# A minibinder against an archaeal PadR-family protein

The target is an archaeal protein containing a transcription regulator PadR N-terminal domain: MAYERLVEKITRENLWLYVMRLLMDRPMYAYEIRERISEEFGFEPATITVYVVLYAMEREGLLSSFKEESAGKKVARRYYRPTEKGIETFRRGVDLLKETARRLSPPG

The starting minibinder has 64 residues: QLEYDKEYILRYDPDYRDVFEEIIKRLKEQVEESDDDEDEEILETVQKESEEYIKYFEKLEKNQ

Backbone model:
């Protein structure tokens, strides 16, 4: 099932792109990111997968995190924000996707 | 769907048990500091998902 496999490769297996895209708008905490991916991009990653990806992205230097109280809560949550490296890496990723689609397009 | 997520985790960090433990530790701290039922539901979900992932990974290790 070639098409379905492609979908998984460009969504769940590259979740970091969607995470980065959301965080370029504003900082968010992990569960908020999981919900926003479902709403904005139409696929539902497992909750633990979002946490794992965020952890790995921070270790790679694509994100940084900080504690901040969310509205109406007494306890701070861990929010994520892009780094300069993260934004540059994301732009390179999107450029790769654009160029790949262009090269695969039929003549005319 | 869950199988693709599991394989993705393995490729990202082969020491996934340590990562899962750290994530669960952070969620437990969040629950202890919060009265929000949502935080407890998130912890429960992640614990269930981590157990499923561990069983899957252990099955792969036995087959190889």
């Amino acid at each position: 099932m070639a098409y379905e496999r492609l979908v998984e490769k460009i969504t769940r297996e590259n979740l970091w792109l969607y995470v980065m895209r959301l965080l370029m708008d504003r900082p968010m905490y992990a569960y908020e990111i999981r919900e926003r991916i479902s709403e904005e991009f139409g696929f539902e990653p497992a909750t633990i997968t979002v946490y794992v990806v965020l952890y790995a992205m921070e270790r790679e230097g694509l994100l940084s995190s900080f504690k901040e109280e969310s509205a109406g809560k007494k306890v701070a949550r861990r929010y994520y924000r892009p780094t300069e490296k993260g934004i540059e890496t994301f732009r390179r990723g999107v450029d790769l996707l654009k160029e790949t689609a262009r090269r695969l397009s039929p003549p005319g | 769907q869950l199988e693709y997520d599991k394989e993705y985790i393995l490729r990202y960090d082969p020491d996934y048990r340590d990562v899962f433990e750290e994530i669960i530790k952070r969620l437990k701290e969040q629950v202890e500091e919060s009265d929000d039922d949502e935080d407890e539901e998130i912890l429960e979900t992640v614990q269930k998902e981590s157990e499923e992932y561990i069983k899957y990974f252990e099955k792969l290790e036995k087959n190889q």

The site centres on a target helix bearing I48, Y51, V52 and Y55. Binder helix 1 reaches toward target E13, helix 2 lies against the two tyrosines, and helix 3 passes target T47 and I48. An acidic binder loop faces target R77. All effects on binding are estimated from modelled structures, with no experimental test.

## The central target helix

The first mutant changes I to Y at position 9, T to L at 45 and E to F at 49. Computed binding drops sharply, and the binder cannot be placed reliably. Phenylalanine cannot reproduce the hydrogen bonds from binder E49 to the backbone of target T47 and I48, though crowding by tyrosine near target V52 may also matter.

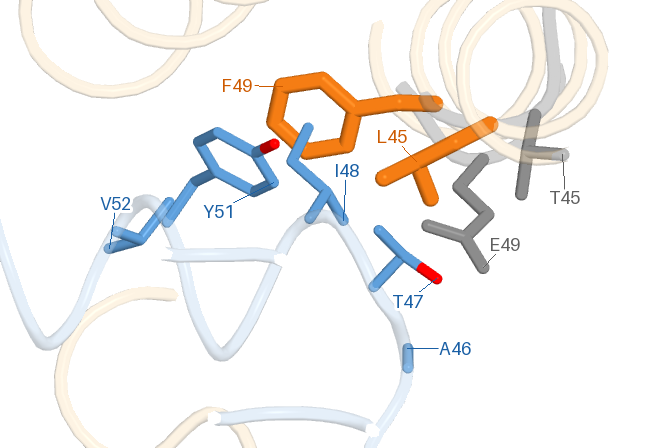
E to F at 49 and T to L at 45, overlaid on the earlier pose near target T47 and I48, with old side chains gray, new ones orange and target residues blue. These views use one predicted model apiece and draw its polar contacts as dashes; the text follows the consensus of the predictions, so the two can differ.

Substituting V to Y at position 19 and R to L at 26 is predicted to diminish binding. The tyrosine keeps contact with target Y55 and adds V52 and a hydrogen bond to R59. The leucine, however, loses the arginine's contact with target Y55, which may outweigh those gains.

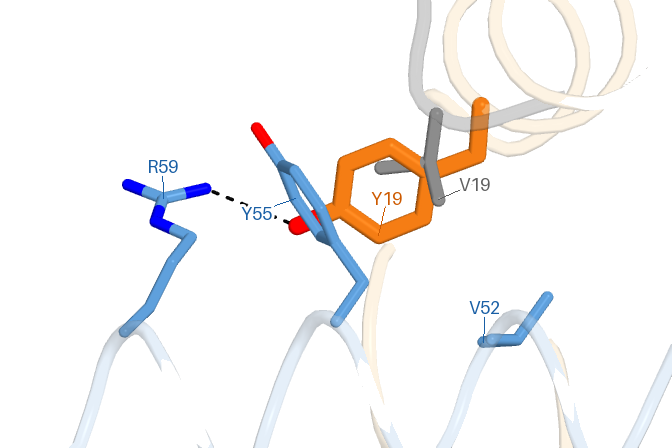
V to Y at 19, beside target V52, Y55 and R59.

With Y to H at position 8 and E to T at 49, the modelled interaction gets weaker. Histidine bonds to the backbone of target R12 but leaves V53. Threonine still touches target I48, yet seems too short to make the glutamate's backbone hydrogen bonds.

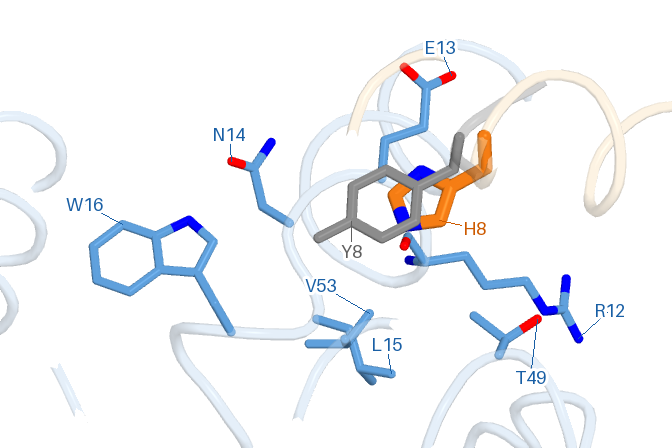
Y to H at 8, near target R12, E13 and V53.

Changing E to K at position 29, D to E at 37 and Y to F at 53 leaves computed binding about level. Positions 29 and 37 make no lasting target contact. Phenylalanine stays against target I48 without the tyrosine's hydrogen bond to T49, suggesting that bond is dispensable. The starting design remains the current lead.

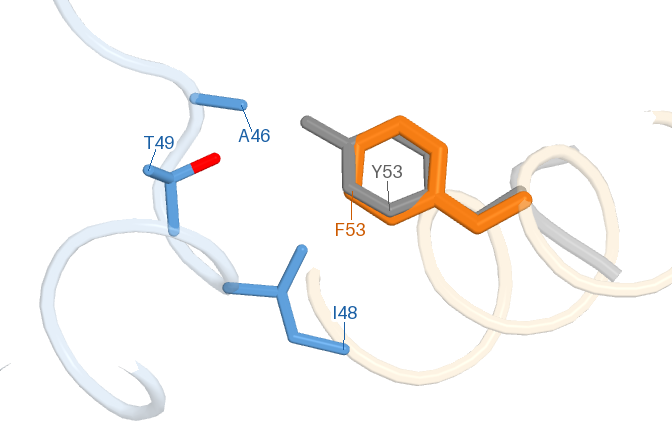
Y to F at 53, beside target I48 and T49.

## Around target Y55

The next mutant, R to D at position 26, Q to E at 30 and D to N at 39, is predicted to boost binding and becomes the current lead. Aspartate removes a positive charge near target R78 and hydrogen-bonds to Y55, while binder E30 grazes the same arginine. Better charge matching plausibly offsets the salt bridge that position 39 loses with target R77, though no substitution is tested alone.

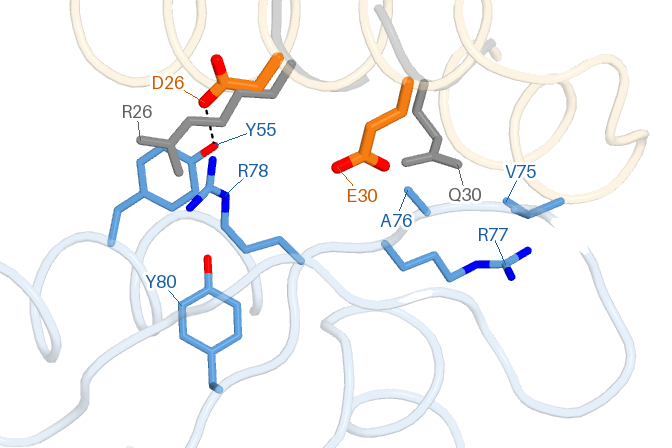
R to D at 26 and Q to E at 30, near target Y55, R77 and R78.

Computed binding goes down with F to I at position 20 and D to P at 26. Isoleucine no longer reaches target I48 and V52 as the ring does. Proline forfeits the hydrogen bond to target Y55 and may distort helix 2.

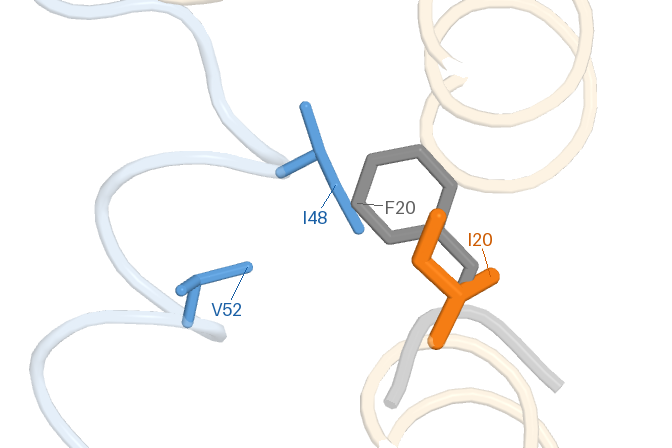
F to I at 20, with target I48 and V52.

Combining D to I at position 26, N to Y at 39 and S to F at 50 is expected to hurt greatly. The tyrosine rests against target R77, but position 26 again loses target Y55. The phenylalanine, like the serine before it, only brushes target I48, so its bulk may instead strain the binder's fold.

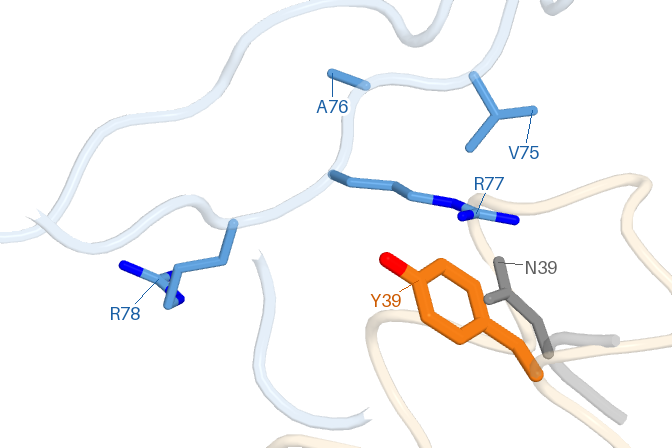
N to Y at 39, beside target V75, A76 and R77.

The modelled interaction gets far weaker with Y to Q at position 4, Y to R at 12 and I to E at 23, and no dependable complex emerges. In the current lead, binder I23 nestles among target Y51, V52 and Y55, where burying a charge is probably costly. Removing the tyrosines that meet target E8, R12 and A56 may contribute.

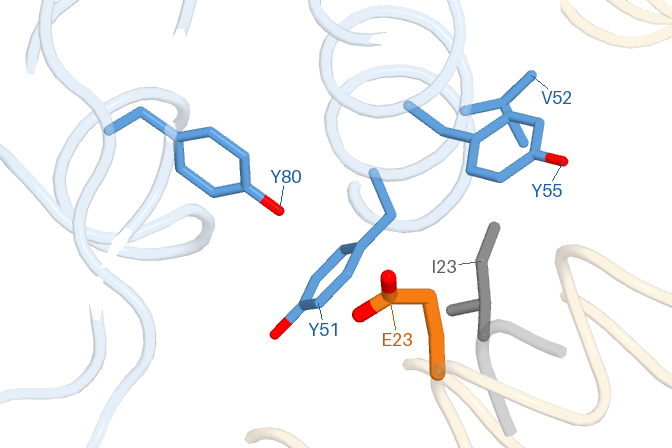
I to E at 23, with target Y51, V52 and Y55.

## Helix 1 and the target backbone at A46 to I48

Y to K at positions 4 and 8, with D to W at 13, makes little difference to predicted binding. Binder K4 scarcely reaches target E8, while binder K8 trades target T49 and V53 for a bond to the R12 backbone. Tryptophan gives up a salt bridge to target R59 but spreads over V52, Y55, A56 and R59. Gains and losses may cancel, and the current lead stands.

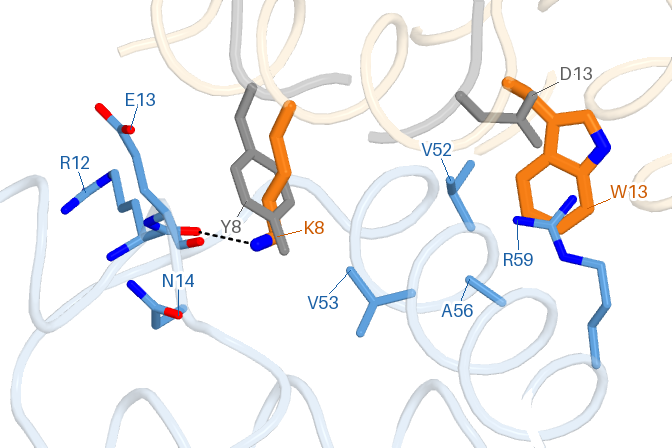
Y to K at 8 and D to W at 13, near target R12, E13, A56 and R59.

A mutant with L to Y at position 2, Y to E at 4 and E to D at 49 lowers computed binding. The new tyrosine finds no steady partner, and binder E4 brings a like charge to target E8. Aspartate keeps the charge at 49 but loses the bonds to the target backbone, which suggests that reach matters there.

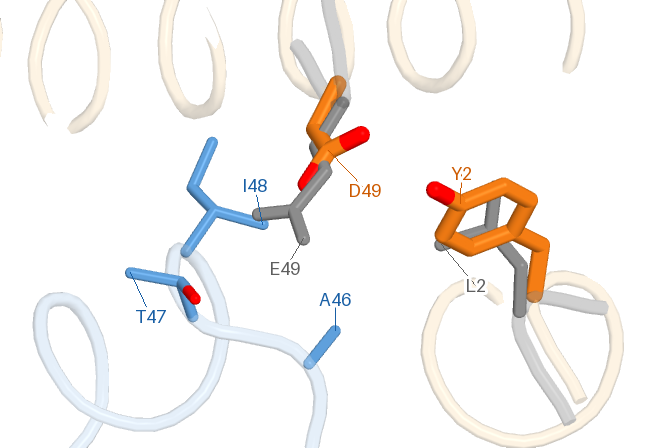
E to D at 49 and L to Y at 2, near target A46, T47 and I48.

Substituting V to E at position 19, S to D at 34 and E to S at 49 is predicted to diminish binding severely, leaving the binder's placement uncertain. Serine is probably too short to bond to target T47 and I48. The new acids, at positions formerly near target V52 and V75, could add to the penalty.

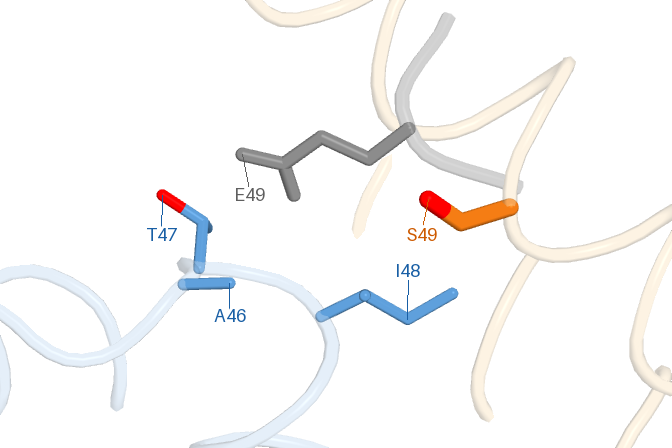
E to S at 49, with target A46, T47 and I48.

D to S at position 5 and E to H at 22 together weaken the modelled interaction. Histidine preserves contact with target Y55, although binder I23 and D26 lose theirs. Serine gives up both the salt bridge to target R12 and the hydrogen bond to the A46 backbone, so losses at either site could be responsible.

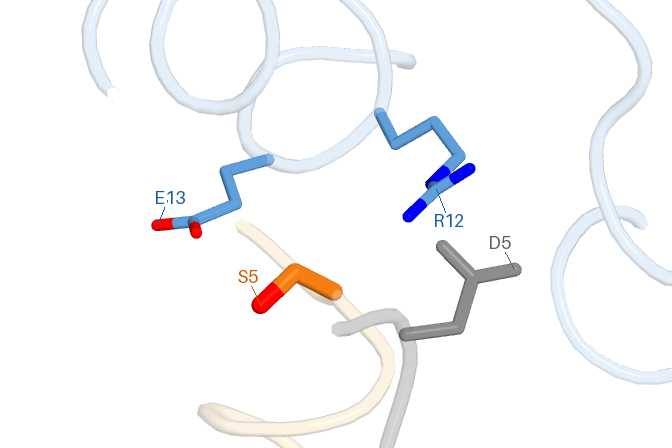
D to S at 5 near target R12 and E13, with the old binder overlaid on the new pose.

Computed binding goes up with Y to F at position 8, I to V at 9 and E to Q at 49, and all three pass into the current lead. Phenylalanine retains target E13, T49 and V53, valine settles against T49, and binder Y12 gains target V52 and V53. Glutamine keeps the backbone bonds to target T47 and I48, plausibly because it has glutamate's reach. Its neutral amide may also be easier to bury, but the credit cannot be divided.

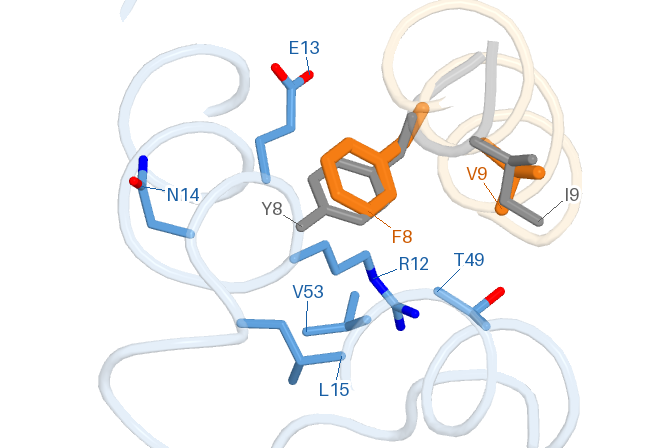
Y to F at 8 and I to V at 9, beside target E13, T49 and V53.

## The charged rims

Changing E to R at position 33, D to I at 36 and E to K at 38 makes the modelled interaction much weaker. These acids' salt bridges to target K67, K73 and R77 vanish, and the arginine, though paired with target E68, sits near the like charge of R77. The binder shifts, and its distant D5 loses target R12 and A46. This basic patch appears to need acidic partners.

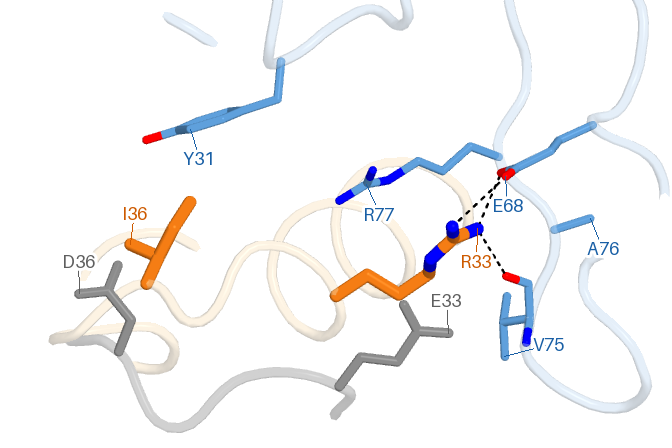
E to R at 33 and D to I at 36 near target Y31, E68 and R77, with the old binder overlaid on the new pose.

The mutant carrying F to Y at position 8, E to Q at 30 and D to G at 35 is expected to hurt binding. Tyrosine and glutamine gain hydrogen bonds to the target backbone at E13 and R78. However, binder positions 34 and 35 lose theirs to target A76 and K74, perhaps because glycine loosens the loop.

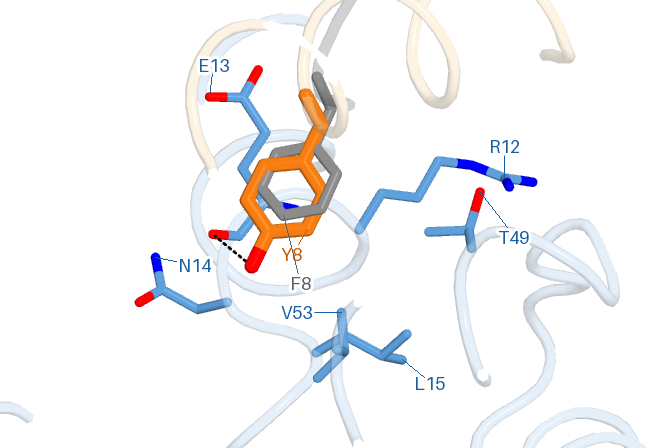
F to Y at 8, near target R12, E13, T49 and V53.

With Y to A at position 4 and D to E at 5, the modelled interaction gets stronger, and both substitutions are kept. Alanine gives up contact with target E8. Glutamate preserves the salt bridge to target R12 and the hydrogen bonds to A46 and T49, while its longer chain adds packing against R12, P45 and A46. That closer fit is a likely contributor, though the alanine's share is unknown.

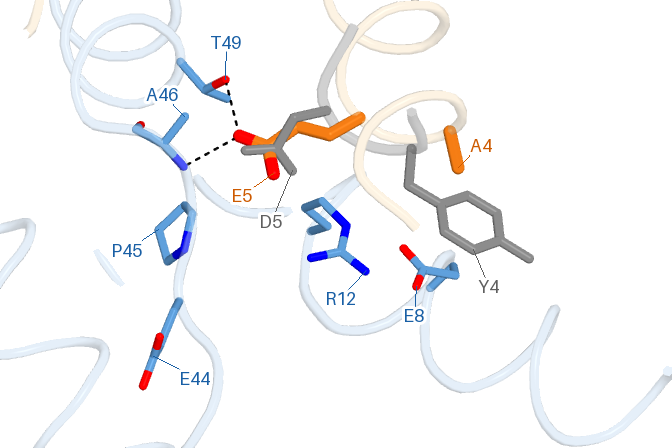
D to E at 5 and Y to A at 4, near target E8, R12, P45 and A46.

## The whole interface

The best design, predicted to bind far better than the start, carries A4, E5, F8, V9, D26, E30, N39 and Q49: QLEAEKEFVLRYDPDYRDVFEEIIKDLKEEVEESDDDENEEILETVQKQSEEYIKYFEKLEKNQ

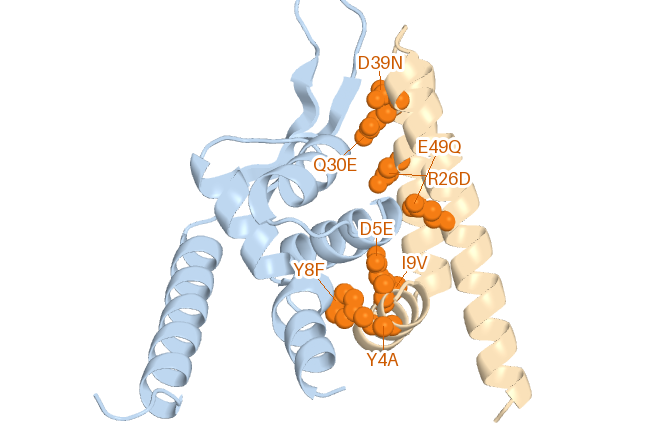
The final complex, with the target pale blue, the binder pale orange and side chains that differ from the start as orange spheres.

The predictions favor a hydrophobic centre, with binder F20, I23, L27, I42 and V46 covering the target face formed by I48, Y51, V52 and Y55, and binder F8 and V9 beside target T49. Around it they favor polar side chains of suitable length: glutamate at 5 for target R12 and A46, aspartate at 26 for target Y55, and glutamine or glutamate at 49 for the backbone of target T47 and I48. Acids at binder positions 33, 36 and 38 complement target K67 and R77.

Because the substitutions come in groups, each preference is an inference. The models argue against short or aromatic residues at 49, a smaller side chain at 20, charge at 23, nonpolar residues at 26, glycine at 35 and positive charges facing the basic patch around target R77.